# Designing a minibinder against a LeuA allosteric domain

A phenylalanine in a loop near the N terminus is the most distinctive residue of this site, which continues across the target's helices. The target was a LeuA allosteric (dimerisation) domain-containing protein of the 2-isopropylmalate synthase type, from Pseudomonadota, and the sequence may cover only one domain.

Target sequence: MNSIFASPVIEVIQALSLDQLWHEAESLGRIEVDHRIGGAAAYRVQIRFSRRSGTTVWAQGEDTNIAFAMAKAINEAREMGAGESK

Starting binder, 92 residues: SIEAVKEALKQIVLFLRALRVPPVGEEYLDILEENIDAAESEEELRSVIEEIAHSIRNIIDNLSDDEARSDEVKEILKQLAEALERYLEASQ

Modelled complex:
Amino acid sequence: MNSIFASPVIEVIQALSLDQLWHEAESLGRIEVDHRIGGAAAYRVQIRFSRRSGTTVWAQGEDTNIAFAMAKAINEAREMGAGESK
Amino acid sequence: SIEAVKEALKQIVLFLRALRVPPVGEEYLDILEENIDAAESEEELRSVIEEIAHSIRNIIDNLSDDEARSDEVKEILKQLAEALERYLEASQ
Repeated sequence: MNSIFASPVIEVIQALSLDQLWHEAESLGRIEVDHRIGGAAAYRVQIRFSRRSGTTVWAQGEDTNIAFAMAKAINEAREMGAGESK
Repeated sequence: SIEAVKEALKQIVLFLRALRVPPVGEEYLDILEENIDAAESEEELRSVIEEIAHSIRNIIDNLSDDEARSDEVKEILKQLAEALERYLEASQ
């Protein structure tokens, strides 16, 4: 049985955060979203940006919940250097 | 289940990190993740949940009104804190 905690918290994040996460992702790079039918992960979010070296890089996040997929992609992009002063 | 709660708490940390809420530093978020991973009982998880809810309330109280989109971020954080607090009350 899903715990009373996990479902309400996830619903709050889903319902209220995607617009904010989208704005964050736009500041980092070009957003691409795939919605896949079937399988464990329903959404794949990619953020494409260029490093100072000129190399094009894709950060990626996957989740059945699009807000979490976006958050994963944002965090990976920042770990790869997106949004740093150029 | 303990693991389901841990996963939800880690997703909260992921979300806070992605929003880059100004008063919260990466080091504190790392400590929260470590505490989540270290918890082995419902009592330990309850203590972590209380800490997270309190921290979110502190973020709301200290978020500058001059920050872009601050009202929207405060509302998201407020509803998240309320969800955690409802869980704590229901689980007593």

All structures and binding effects described here, however reasonable they look, were computed and not measured. Each round was compared with the parent, the best design up to that point. Swaps and the residues they replace belong to the binder, and the residues they contact belong to the target.

## Around the target's Gln20 and Phe68

Round 1 combined A4P in helix 1 with V73I in helix 4. Ala4 had no lasting contact, while Val73 rested against the target's Gln20. Predicted binding was essentially unchanged, and the parent was kept. Pro4 grazed Ser3 and Ala6, and Ile73 only brushed Gln20, so the extra carbon apparently found little to cover.

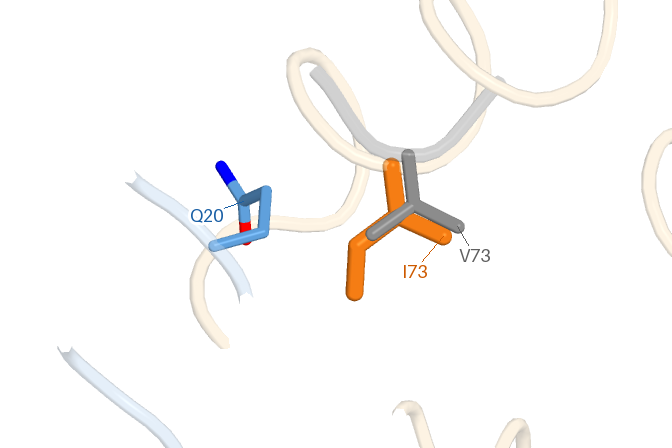
V73I beside target Gln20, with the old side chain in gray, the new one in orange and target residues in blue. Dashes in these pictures mark polar contacts in a single prediction; the text counts only contacts that most of the models share.

Round 2 repeated both swaps and added Q11F in helix 1, where the glutamine lay against the target's Phe68. Again the variant was predicted to bind about as tightly as the parent and was not kept. Phe11 reached Ile13, Ala67 and Phe68, but the binder's backbone hydrogen bonds from Leu14 to Asn75 and from Arg17 to Arg78 disappeared, possibly offsetting the added nonpolar contact.

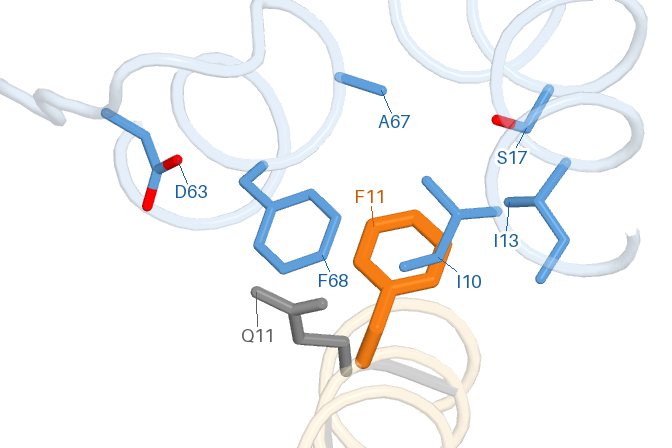
Q11F with target Ile13, Ala67 and Phe68.

Round 3 paired Q11F, at the Phe68 contact, with I31R in helix 2, away from the target. Predicted binding stayed level and the parent remained. Phe11 met Gln14, Ala67 and Phe68, while Arg31 found no partner. The binder's Ala8, Leu9 and Ile12 lost contacts near the target's N terminus, which suggests a trade of one patch for another.

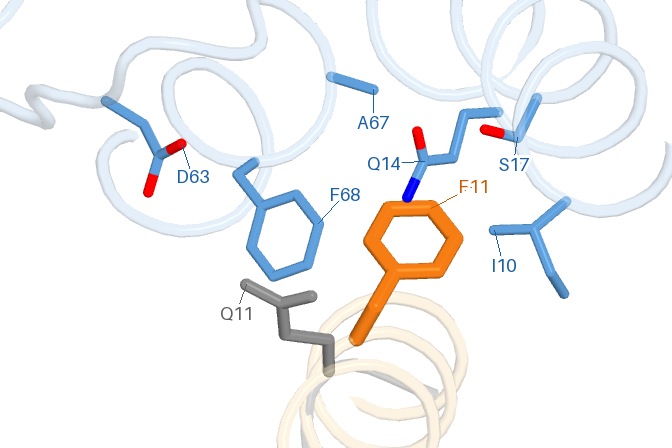
Q11F with target Gln14, Ala67 and Phe68.

## The faces of helices 1 and 4

Round 4 introduced A18S, R69N and L84M. Ala18 in helix 1 sat against the target's Ala71 and Ile74, its backbone hydrogen bonded to Asn75 and Arg78. In helix 4, Arg69 formed a salt bridge with Asp19 and hydrogen bonds with Gln20 and His23, and Leu84 touched Phe5. The variant was predicted to bind more weakly and was dropped. It could not be placed reliably, but a hydroxyl in a nonpolar niche and the removal of a bridging charge were both plausible costs.

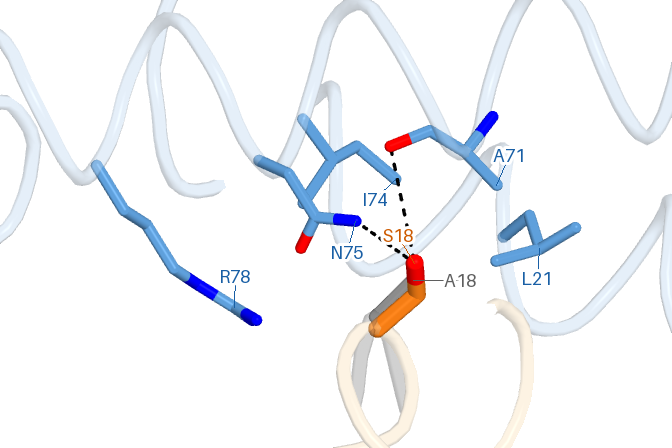
A18S with target Ala71, Ile74, Asn75 and Arg78.

In round 5, Q11F again replaced the glutamine touching the target's Phe68, this time alongside E89K at a helix 4 position without steady contact. Predicted binding was comparable to that of the parent, which was retained. The modelled arrangement was too uncertain to explain the result.

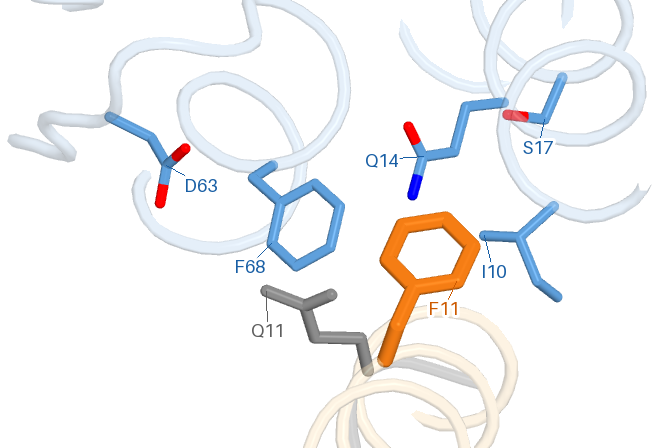
Q11F near target Gln14, Ser17 and Phe68.

Round 6 joined the same Q11F swap beside the target's Phe68 with E72R in helix 4, where the glutamate had only skimmed Gln20. This design was predicted to bind more tightly and became the parent. Phe11 lay among Gln14, Ser17, Ala67 and Phe68, and Arg72 hydrogen bonded to Gln20. The binder's Arg69 gained a salt bridge to Glu24, and Leu80 reached Ile13. Since Q11F had brought no gain with other partners, a long cationic side chain near the target's acidic residues may have mattered, although E72R was never tested alone.

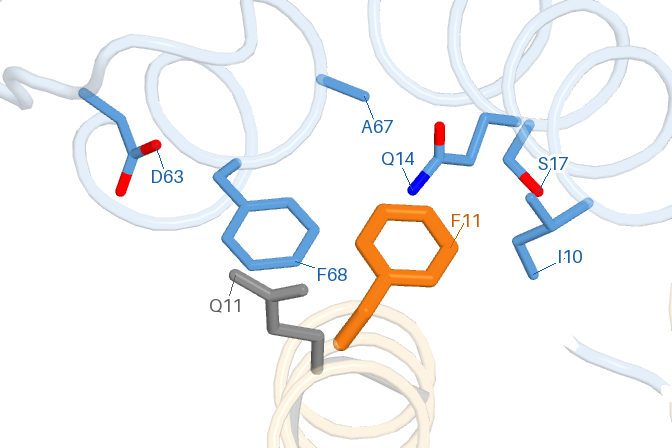
Q11F with target Gln14, Ser17, Ala67 and Phe68.

Round 7 made F11W, F15N and R20Y. Phe11 occupied the patch just described, Phe15 covered the target's Ser17 and Leu21, and Arg20, in the loop after helix 1, lay against Arg78 despite their like charges. The variant was predicted to bind far more weakly and was discarded. No dependable complex emerged. Tryptophan may have been too bulky, or asparagine too small and polar to cover Leu21.

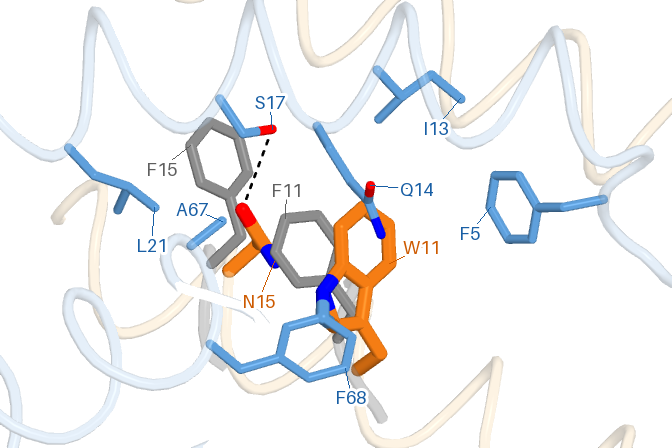
F11W and F15N with target Gln14, Ser17, Leu21, Ala67 and Phe68.

Round 8 tested F15M, at the contact with the target's Ser17 and Leu21, together with R86Y and A90F in helix 4. Arg86 had lightly touched Ile4 and Val9, and Ala90 had grazed Asn2. Weaker binding was predicted, so the parent stood. Met15 kept the same partners, Tyr86 had none, and Phe90 merely brushed Met1. The binder also lost the Phe11 contact with Ser17 and the Ala18 hydrogen bond to Asn75, so flexible methionine perhaps supported helix 1 less well than a ring.

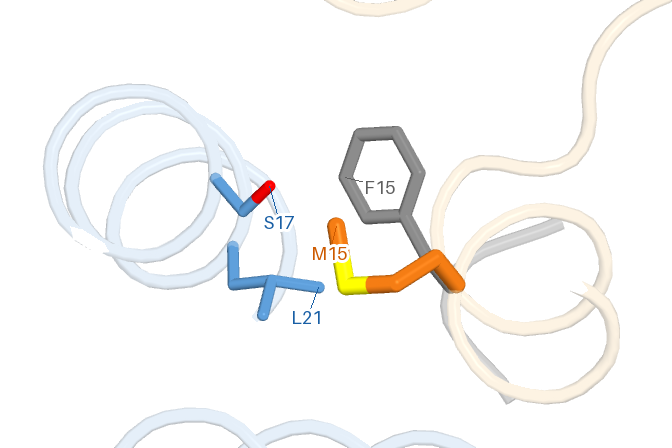
F15M with target Ser17 and Leu21.

## The target's N-terminal loop and the helices beyond it

Round 9 combined L19R, at a helix 1 leucine resting against the target's Glu24, with A83F, at a helix 4 alanine just within reach of Ile4 and Ile13. Binding was predicted to be much weaker, and neither swap was kept. The binder's placement was unresolved. Arginine might have paired with Glu24, but any such benefit could have been outweighed by a ring crowding the space around position 83.

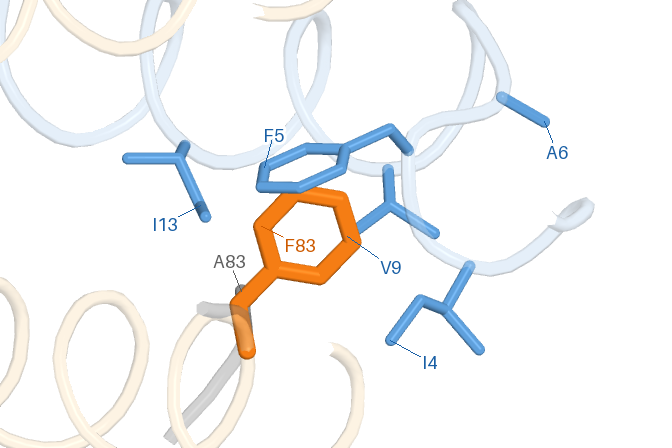
A83F with target Ile4, Phe5, Val9 and Ile13.

In round 10, R72H replaced the arginine hydrogen bonded to the target's Gln20, and A90Y replaced the alanine near Asn2. The variant was predicted to bind more weakly and was set aside. Its geometry was uncertain, though the shorter, mostly neutral histidine may have lacked arginine's reach and charge.

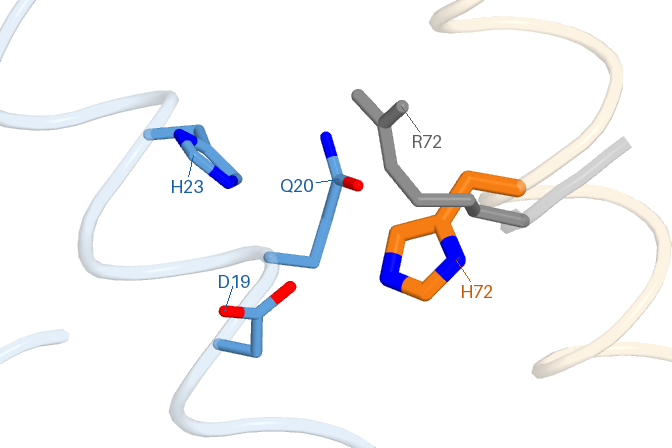
R72H with target Asp19, Gln20 and His23.

Round 11 brought V5W, R69Y and A83L. Val5 in helix 1 touched the target's Phe5, Arg69 was paired with Glu24, and Ala83 lay close to Ile4 and Ile13. The prediction was for weaker binding, leaving the parent in place. The binder shifted, with Trp5 spreading over Phe5, Ala6 and Val9, and Leu83 meeting Val9 and Val12. Tyr69 had no partner, and Arg72 lost its hydrogen bond to Gln20. The new nonpolar contacts apparently did not make up for these polar losses.

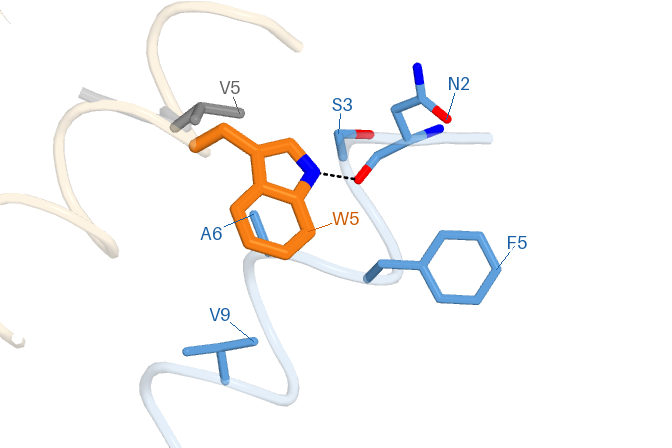
V5W with target Phe5, Ala6 and Val9.

Round 12 paired A18L with Q79E. Ala18 nestled against the target's Ala71 and Ile74, with backbone bonds to Asn75 and Arg78, while Gln79 in helix 4 skimmed Val12, Ile13 and Leu16. This variant was predicted to bind far more weakly and was rejected. It gave no trustworthy arrangement. Like serine earlier, leucine may have disturbed a close fit suited to a methyl group, and glutamate would have put a negative charge beside nonpolar residues.

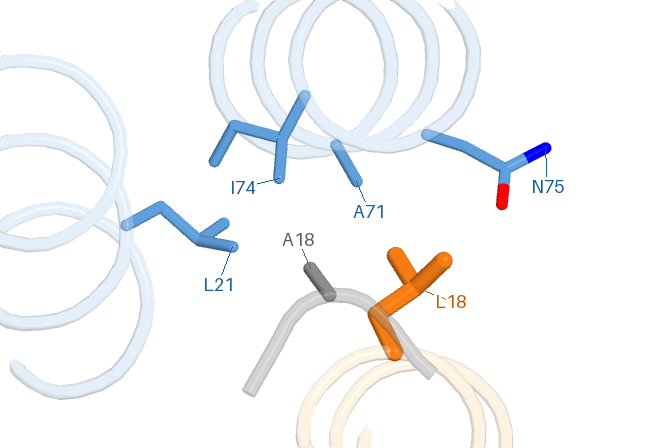
A18L with target Leu21, Ala71, Ile74 and Asn75.

## Beside the target's Ile13 and Asn75

Round 13 made V48T in helix 3, away from the interface, and L80M in helix 4, where leucine lay against the target's Ile13. Tighter binding was predicted, and both swaps were carried forward. Met80 kept the Ile13 contact and Thr48 made none. Methionine may have fitted that surface better, but the contacts did not explain the gain.

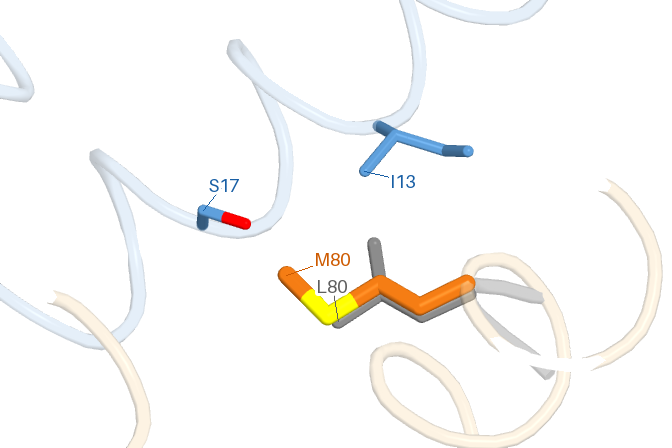
L80M with target Ile13 and Ser17.

Round 14 introduced L14K, A83I and L84W. Leu14 in helix 1 touched the target's Phe68, Ala71 and Lys72, Ala83 grazed Ile4, Phe5 and Ile13, and Leu84 rested against Phe5. The variant was predicted to bind much more weakly and was not retained. With no reliable placement, the cause remained open: Lys14 could have been repelled by Lys72, and the larger helix 4 residues could have crowded the target's loop.

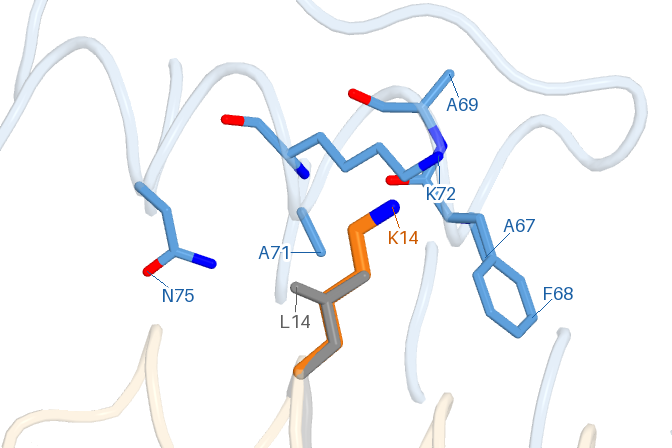
L14K, with the variant laid onto the parent's pose, near target Phe68, Ala71 and Lys72.

Round 15 changed the same leucine, beside the target's Phe68, Ala71 and Lys72, by L14A. It added S47R in helix 3 and S91T in helix 4, both at positions without steady contact. The design was predicted to bind more tightly and became the parent. Ala14 still touched Phe68, and its backbone hydrogen bonded to Asn75, while Arg47 and Thr91 stayed clear of the target. A small, uncharged side chain may have let helix 1 settle closer, though the swaps were not separated.

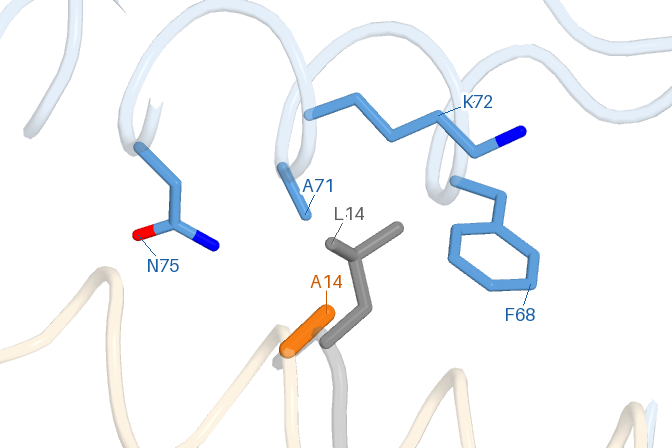
L14A with target Phe68, Ala71, Lys72 and Asn75.

Round 16 combined V5M, R17K and Q79R. Val5 touched the target's Phe5, Arg17 in helix 1 lay against Asn75, and Gln79 contacted Ile13. Binding was predicted to be tighter, and these swaps were kept. Met5 stayed with Phe5, Lys17 only brushed Asn75, and Arg79 extended across Ile13 and Leu16. The binder's Ile12 also reached Ile4, and its Ile49 met Phe5 as Leu84 left it. Arginine's long hydrocarbon stem may have covered the nonpolar surface, but no swap could be credited alone.

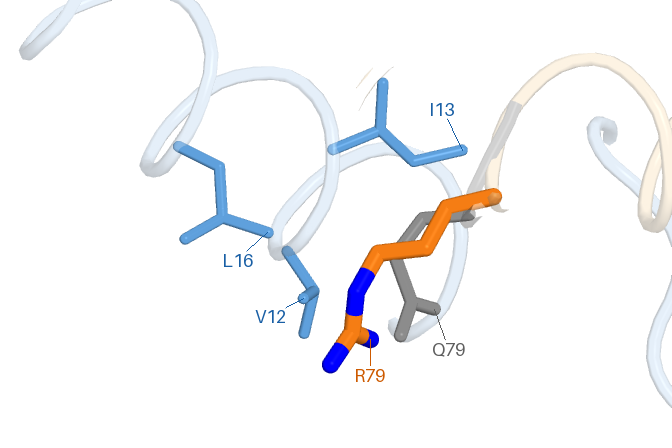
Q79R with target Val12, Ile13 and Leu16.

## The complex as a whole

The round 16 design was the best overall. It had a confidently modelled interface and was predicted to bind far more tightly than the starting binder. It carried V5M, Q11F, L14A, R17K, S47R, V48T, E72R, Q79R, L80M and S91T.

Final sequence: SIEAMKEALKFIVAFLKALRVPPVGEEYLDILEENIDAAESEEELRRTIEEIAHSIRNIIDNLSDDEARSDRVKEILKRMAEALERYLEATQ

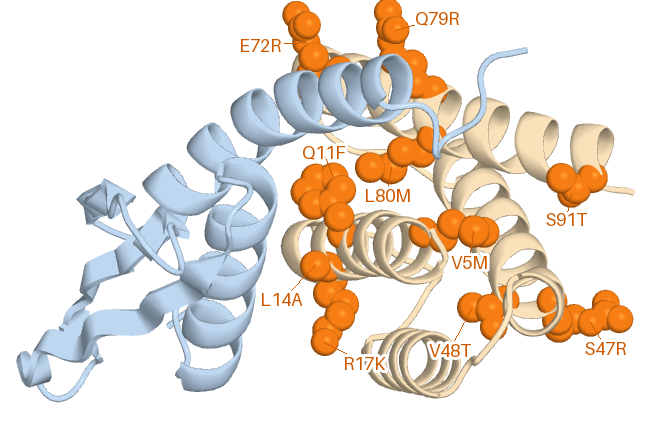
The final complex, with the target in pale blue, the binder in pale orange and side chains that differ from the start as orange spheres.

## What the target wants from a binder

In helix 1, the predictions favored phenylalanine at position 11, between the target's Leu21 and Phe68, and at position 15, over Ser17 and Leu21. They also favored alanines at 14 and 18, whose backbones hydrogen bonded to Asn75 and, for Ala18, to Arg78. The binder's Met5, Ala8, Leu9, Ile49 and Tyr87 surrounded the target's Phe5.

In helix 4, they favored Arg69 paired with the target's Glu24, arginine at 72, and the long side chains of Ile76, Arg79 and Met80 along the surface formed by Ile13 and Leu16. Position 83 appeared to need a small residue, as Ala83 ended with a backbone hydrogen bond to the target's Ile4.

The predictions disfavored designs that enlarged Ala83, replaced Phe15, Ala18 or Arg69, placed lysine at 14 or glutamate at 79, or added aromatic rings at 90. Every such swap came with others, so these cautions rest on combinations and remain inferences.